# Editing a minibinder against SirA

The target was SirA, the sporulation inhibitor of replication protein from Bacillales. Its site was a largely helical surface, and the binder was a helical miniprotein of 71 residues. Every structure and binding outcome here was computed, and none was measured.

Target sequence, possibly one domain of the protein: MRSYGIYRVKERYQSYIIGRERQLYDLLKKDGRRAVDQQQIHYLCEHLEEELIDSAIISNLERGFTTMEQMDGAYRLTHPVKGSISITLSSHALHVNCDGSRMLDLDLFVALSASDDRFFAIMDDRREWGWLKPVKTADFGFGGETVSL

Starting binder sequence: SREKERVRRILREAARRQGRIAREAGMPEGEAVFEAPQRFYRVAKEQDVDFTQEEVRELFREFMEVFREAF

A model of the two together, with the target as the first chain:
Amino acid sequence: MRSYGIYRVKERYQSYIIGRERQLYDLLKKDGRRAVDQQQIHYLCEHLEEELIDSAIISNLERGFTTMEQMDGAYRLTHPVKGSISITLSSHALHVNCDGSRMLDLDLFVALSASDDRFFAIMDDRREWGWLKPVKTADFGFGGETVSL
Amino acid sequence: SREKERVRRILREAARRQGRIAREAGMPEGEAVFEAPQRFYRVAKEQDVDFTQEEVRELFREFMEVFREAF
């Protein structure tokens, strides 16, 4: 079983966090502990609206699964071969458990990032983190090749 | 409390210092409003005082006011 915390970084701050993802990971790991840590997370990350998460799951994930159970910010999706995904929404995080194929994780990450590039995931039991969608870098366009937009 | 008042004075001084640093470096406002909160949280955590959510919000608001005056 693989467990994730998934956060949505505010657009205003994402560019300052690129290159500092380890520091963001270290902070997010402390979610739910001290008031100062919690407020720092809330300063950098968006409140997750249930409607946004519903839309992503229903539009982009559900049709790939044979069953879905949903109640009050909690989702359980089951595939007879791949396994199951459990999702619980808190104010600023998705708490995710994937049980089975690693294709479950990819299906979820693609669904969440279909129209959003600001989702950042941490693993609960491993020192691993990352953006769900490849981070945009200006490095490729930084040479004189990008003078003409 | 006396300990919380001491922390308040420490944070006001840190806010003034951060504002001066950002101004003297010519830091763009977007970067300054990212960096100053990170300074606040670091200094507040270093005091190892158990603040409530409401207390942290009030200290943060005061910190940012002093920071902006110095910036």
């Amino acid at each position: 079983m693989r467990s994730y915390g998934i956060y949505r970084v505010k657009e205003r701050y994402q560019s300052y966090i690129i290159g500092r993802e380890r520091q963001l990971y270290d902070l997010l790991k402390k979610d739910g502990r001290r008031a100062v840590d919690q407020q720092q997370i809330h300063y950098l990350c968006e409140h997750l609206e249930e409607e946004l998460i519903d839309s992503a799951i229903i539009s982009n994930l559900e049709r790939g699964f044979t069953t879905m159970e949903q109640m009050d910010g909690a989702y359980r999706l089951t595939h007879p071969v791949k396994g199951s995904i459990s999702i619980t929404l808190s104010s600023h995080a998705l708490h995710v458990n994937c049980d089975g194929s690693r294709m479950l994780d990819l299906d979820l990450f693609v669904a969440l990032s279909a129209s959003d590039d600001r989702f950042f995931a941490i693993m609960d039991d491993r020192r691993e983190w990352g953006w769900l969608k490849p981070v945009k870098t200006a490095d490729f366009g930084f040479g004189g090749e990008t003078v003409s937009l | 409390s006396r300990e919380k008042e001491r922390v308040r004075r420490i944070l006001r001084e840190a806010a003034r210092r951060q504002g001066r640093i950002a101004r003297e470096a010519g830091m763009p406002e977007g970067e300054a409003v990212f960096e100053a909160p990170q300074r606040f949280y670091r200094v507040a955590k270093e005091q190892d005082v158990d603040f409530t959510q409401e207390e942290v919000r009030e200290l943060f608001r005061e910190f940012m006011e002093v920071f902006r005056e110095a910036f």

In the starting model, the binder's second helix laid F34 against target Y13, Y16, I17 and L44, Y41 against target Q39 and Q40, and K45 against target V36 and D37. Its third helix contributed Q53, V56 and F60. Each candidate was made from and compared with the reference, meaning the best design so far.

## The second helix and its neighbours

Assuming the binder acquired G30Y/E35K, the complex was predicted to be far less stable. Binder E35 had formed a salt bridge with target R20, whereas K35 reached the target's E145 backbone and V147, and binder Y30 met target F142. Binder E31 also lost hold of target Y16. Charge reversal near an arginine was a plausible cost, though inseparable from the added bulk at position 30.

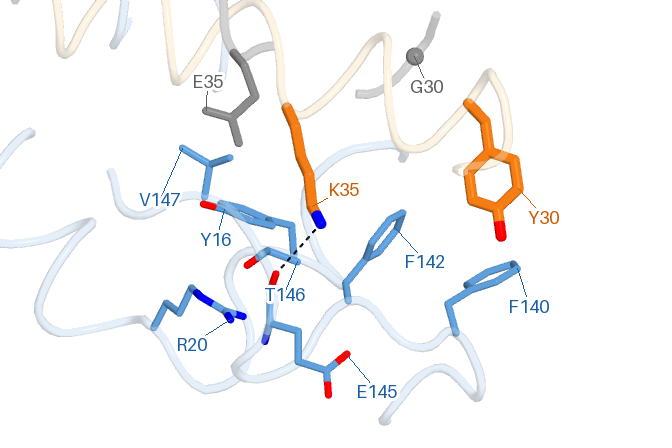
G30Y/E35K near target Y16, R20, F142, E145 and V147, with old side chains gray, new ones orange and target residues blue. Throughout, dashed lines are the polar contacts of just the one model drawn; the discussion ignores those that don't recur across predictions.

Q38S/F60V probably left the binder holding the target far less tightly, according to the prediction. Binder Q38 had hydrogen-bonded to target Q40, and binder F60 had rested on target Y43. The smaller replacements may have fallen short of these partners, but no reliable pose emerged to show it.

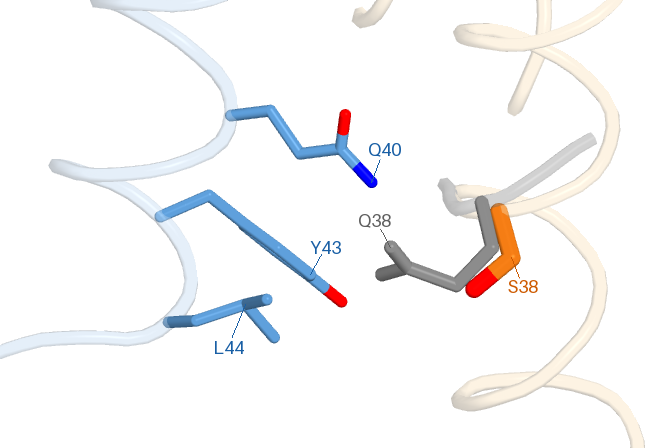
Q38S beside target Q40, Y43 and L44.

With Y41F/A44L/K45S, predicted binding weakened sharply. Binder F41 gave up the hydrogen bond to the target's Q39 backbone while gaining contact with its Y43, and binder L44 leaned on target V36. Binder S45 made a backbone hydrogen bond to target R34, apparently a poor exchange for lysine's salt bridge with target D37 and hydrogen bond to Q40.

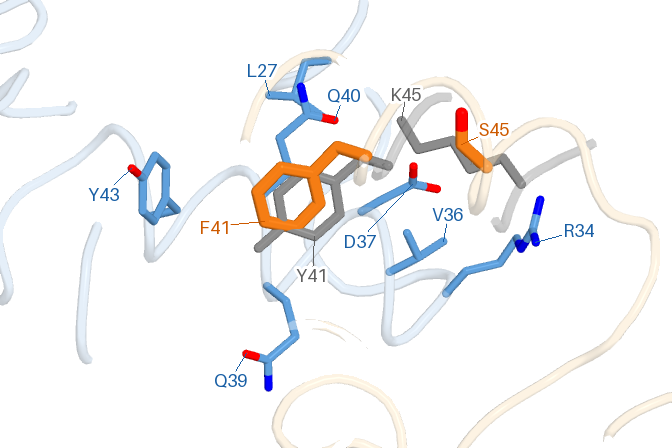
Y41F/K45S among target R34, V36, D37, Q39, Q40 and Y43.

Once the binder took on Q38M/K45S, the modelled complex was less stable. Binder M38 traded the hydrogen bond to target Q40 for packing against Y13, Y16 and L44, while binder F34 lost target I17 and L44. The two side chains may have competed for one hydrophobic patch, and the salt bridge to target D37 was again missing.

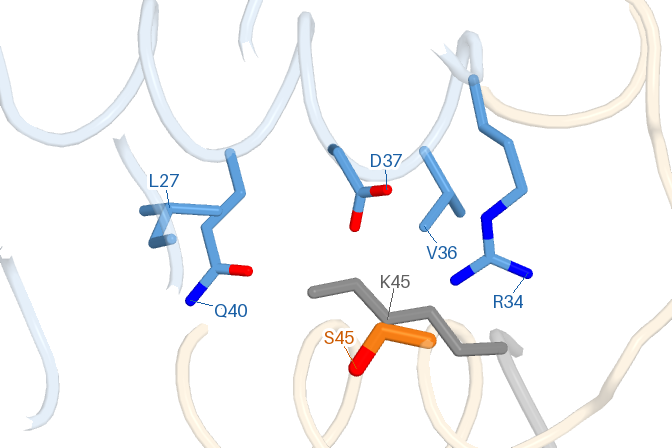
K45S near target R34, V36, D37 and Q40.

Y41F/Q53E was expected to leave the binder far more loosely attached. Binder Q53, on the third helix, had packed against target A35 and hydrogen-bonded to Q39, but glutamate only grazed target A35 and Q38. Binder F41 kept its packing but lacked the hydroxyl, so both helices lost polar links to target Q39, perhaps a compounding loss.

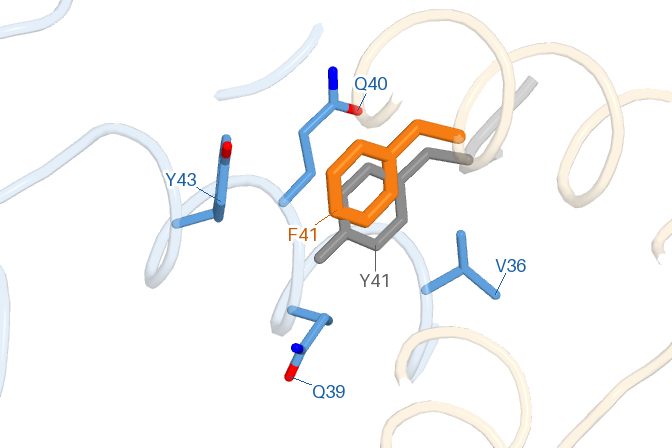
Y41F beside target V36, Q39, Q40 and Y43.

## The loop and the helices on either side

With D48E/Q53S, computed binding held roughly steady, and the starting design remained the reference. Binder D48, in the loop, had only brushed target R34, and E48 found no lasting partner. Binder S53 gave up the hydrogen bonds to target Q39, suggesting that they were dispensable in this setting.

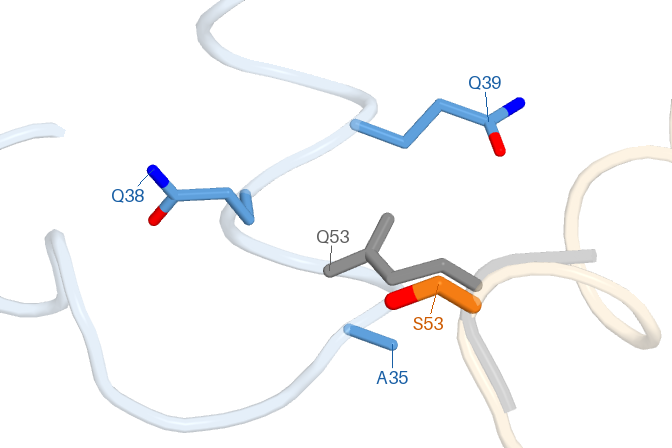
Q53S near target A35, Q38 and Q39.

Assuming the binder carried F34I/Y41Q/F60E, a far less stable complex was predicted, with no dependable placement. These edits removed aromatic rings that had covered the target's Y13/Y16 patch, Q39/Q40 and Y43, respectively. Lost nonpolar burial was a likely cause, though no single edit could be blamed.

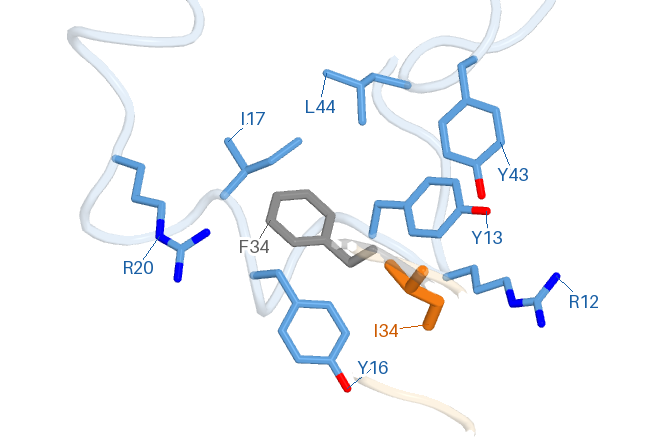
F34I laid onto the reference pose, near target Y13, Y16, I17 and L44.

E35D/K45A/V56M probably left the binder gripping far less tightly, as modelled. Binder D35 preserved the salt bridge with target R20. Binder A45 still touched target V36 but lost D37 and Q40, and binder M56 kept target V36 and Q39 but lost A35. The missing lysine was again a suspect.

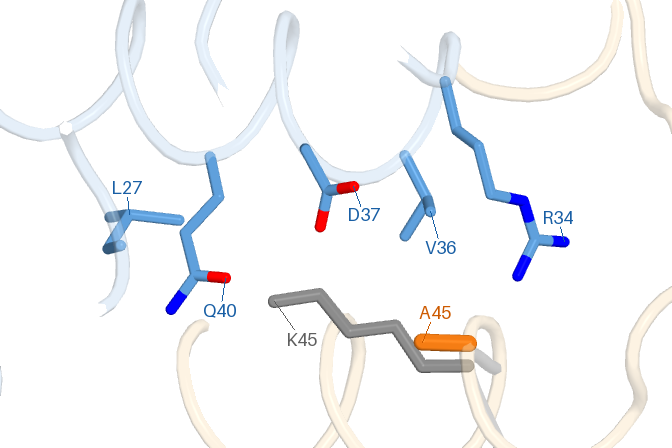
K45A beside target R34, V36, D37 and Q40.

With Y41F/K45S/Q53A, predicted binding fell steeply. The edits stripped away the side-chain groups that had bonded to target D37, Q39 and Q40. Backbone hydrogen bonds from binder S45 and Q47 to target R34 appeared, but seemed unable to compensate.

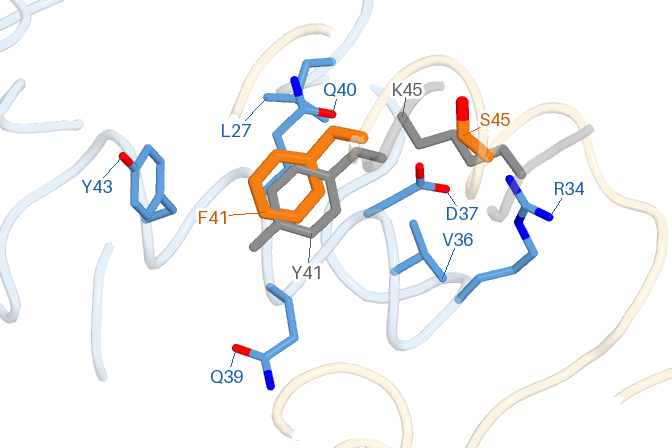
Y41F/K45S with target R34, D37, Q39, Q40 and Y43.

## The Y16 edge of the target and the binder's third helix

Given E31K/F34S/R57P, the complex was computed to be much less stable. Binder E31 had held target Y16, and binder F34 had filled the adjoining hydrophobic patch; neither replacement kept a steady contact. The salt bridge to target R20 also disappeared. Binder P57 packed against target Q39, although proline may have strained the third helix.

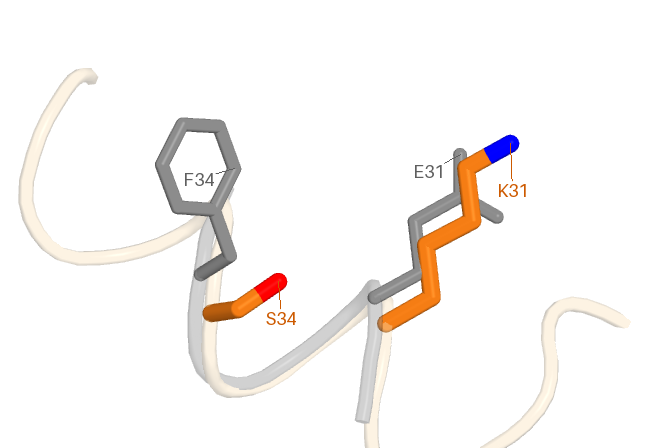
E31K/F34S, with the old binder laid onto the new pose and no target residue near enough to draw.

E31V/V56T was predicted to leave the binder much more weakly bound, and its position was uncertain. Binder V56 had nestled against target A35, V36 and Q39, where threonine would introduce a hydroxyl beside nonpolar side chains. Valine, a poorer helix former than glutamate, might also have unsettled the contact with target Y16.

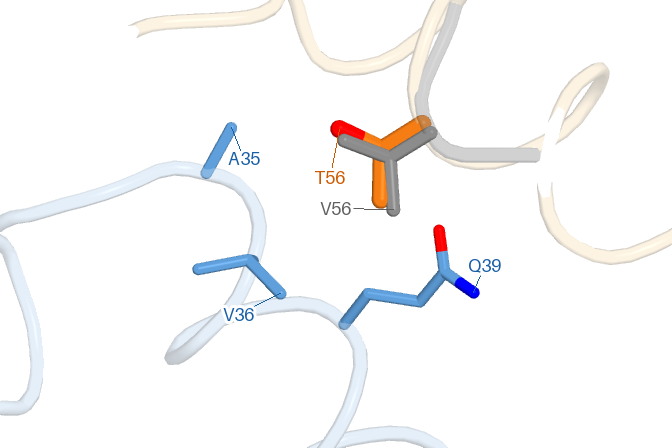
V56T beside target A35, V36 and Q39.

With E31T/V56Y/R57T, modelled binding dropped greatly, again without a trustworthy pose. Binder R57 had only skimmed target Q39, so the likelier costs were disturbing the contact with target Y16 or forcing tyrosine into valine's small space by target A35 and V36.

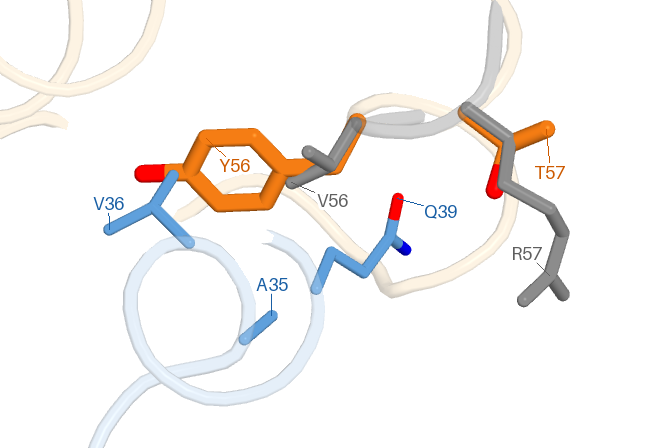
V56Y/R57T laid onto the reference pose, beside target A35, V36 and Q39.

Assuming the binder gained E31L/K45F/Q53F, the complex was expected to be far less stable. Hydrophobic side chains replaced the polar ones facing target Y16, D37 and Q39, and phenylalanine could not reproduce lysine's salt bridge. The binder could not be placed reliably, so its new contacts were unknown.

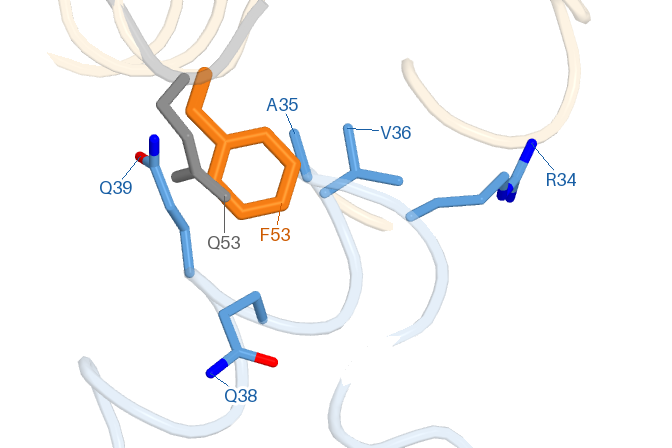
Q53F laid onto the reference pose, near target A35, Q38 and Q39.

## Around target Q39 and Y43

P37H/Q53N probably left the binder holding the target more tightly, by prediction, and this candidate became the reference. Binder P37 had packed against target Y43, and H37 added a hydrogen bond to it. Binder F34 also reached that tyrosine while losing target I17, and binder V33 and F60 let go of the tyrosine. The shorter binder N53 kept the hydrogen bonds to target Q39 but lost A35. Removing a helical proline may have helped, though neither edit was tested alone.

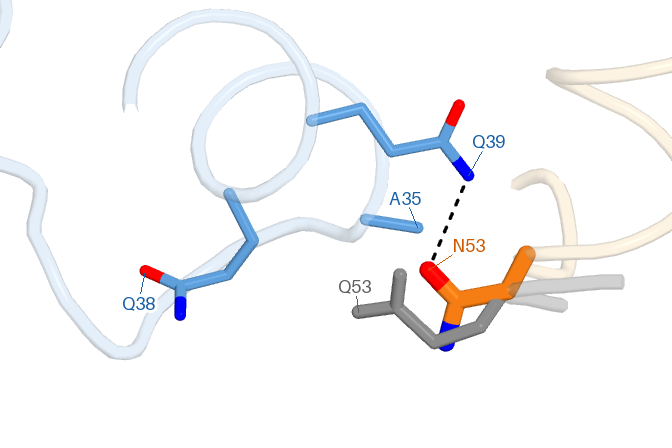
Q53N beside target A35, Q38 and Q39.

With Q38M/A44L, predicted binding weakened greatly against the new reference. Binder M38 lost the hydrogen bond to target Q40 and made only glancing contacts in return. Binder L44 pressed on target V36, while binder K45 and V56 lost packing against target D37 and A35, respectively, possibly through crowding by the leucine.

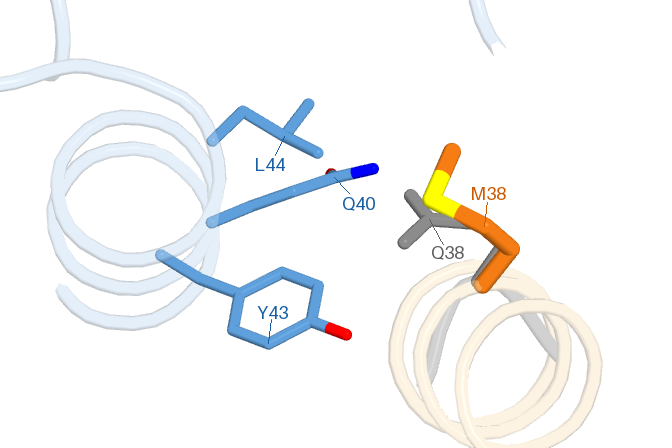
Q38M near target Q40, Y43 and L44.

Once the binder acquired E31M/N53F, the computed complex was less stable. Binder M31 preserved the contacts with target Y16. Binder F53 spread over target A35, Q38 and Q39, keeping the backbone hydrogen bond but losing the side-chain one. Since serine had been tolerated here earlier, that loss did not clearly explain the result.

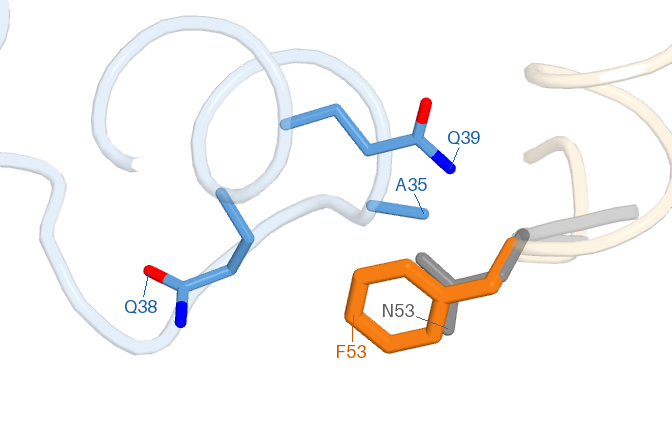
N53F beside target A35, Q38 and Q39.

H37A/Q38M/Y41F was predicted to leave the binder more tightly bound, and all three edits entered the reference. Binder A37 still touched target Y43, without histidine's hydrogen bond. Binder M38 exchanged its predecessor's bond to target Q40 for packing on Y43 and L44, and binder F41 stayed on target Q39, Q40 and Y43. Binder N53 gained target A35 and Q38, and binder R57 settled onto target Q39.

Q38M and Y41F had both appeared in poorer candidates, so context seemed to matter. Alanine may have made room for methionine, and binder Y41 had shown no hydrogen bond in the outgoing reference, perhaps making its hydroxyl cheap to lose.

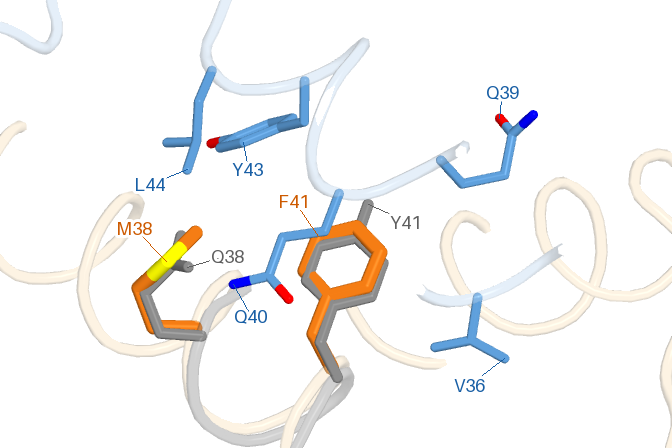
Q38M/Y41F among target V36, Q39, Q40, Y43 and L44.

With F34M/E35W/F41Y, modelled binding weakened sharply. Binder M34 kept target Y13 and Y16 but lost L44, and binder W35 found no steady partner in place of target R20. Binder E31 also released target Y16. Binder Y41 regained its hydrogen bond to the target's Q39 backbone, apparently too little to offset these losses.

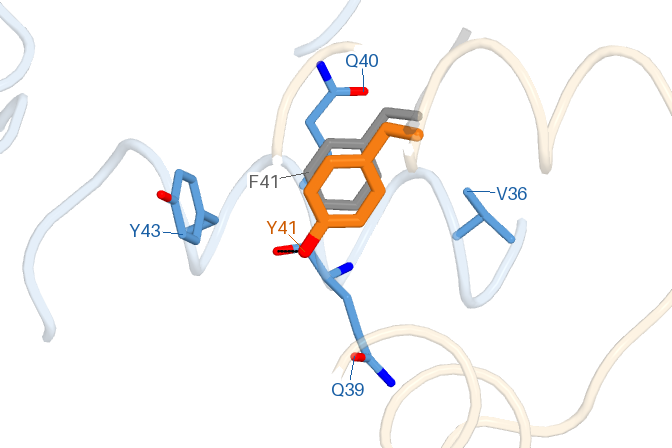
F41Y beside target V36, Q39, Q40 and Y43.

## The whole interface

The best design came from P37H/Q53N followed by H37A/Q38M/Y41F. It therefore differed from the start by P37A/Q38M/Y41F/Q53N, and it was predicted to bind far better, with a confidently modelled interface.

Final binder sequence: SREKERVRRILREAARRQGRIAREAGMPEGEAVFEAAMRFFRVAKEQDVDFTNEEVRELFREFMEVFREAF

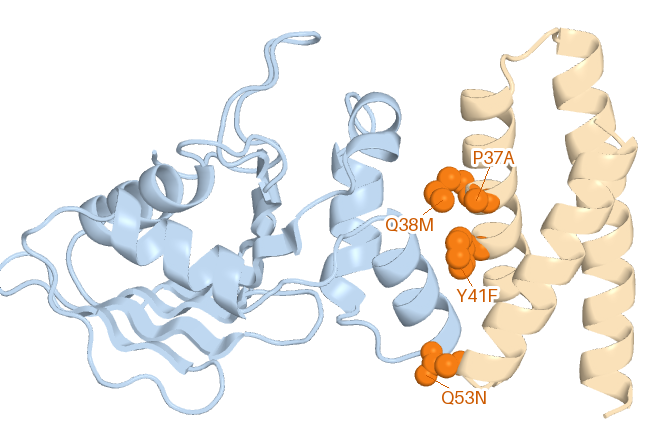
The final complex, with the target pale blue, the binder pale orange and side chains that differ from the start as orange spheres.

The predictions favored a hydrophobic face on the binder's second helix: aromatic F34 on target Y13, Y16 and L44, with small A37, flexible M38 and aromatic F41 together around target Y43. Complementary charges flanked that face, with binder E35 opposite target R20 and binder K45 opposite target D37, while binder E31 lay against target Y16. On the third helix, they favored a small amide, N53, by target Q38 and Q39, compact nonpolar V56 against target A35 and V36, and aromatic F60 on target Y43.

The predictions disfavored every candidate that replaced binder E31, F34, E35, K45, V56 or F60, or put leucine at position 44. Because edits always came in groups, these were patterns rather than isolated effects. Methionine at 38 and phenylalanine at 41 were favored only together, alongside A37 and N53 and with both salt bridges intact.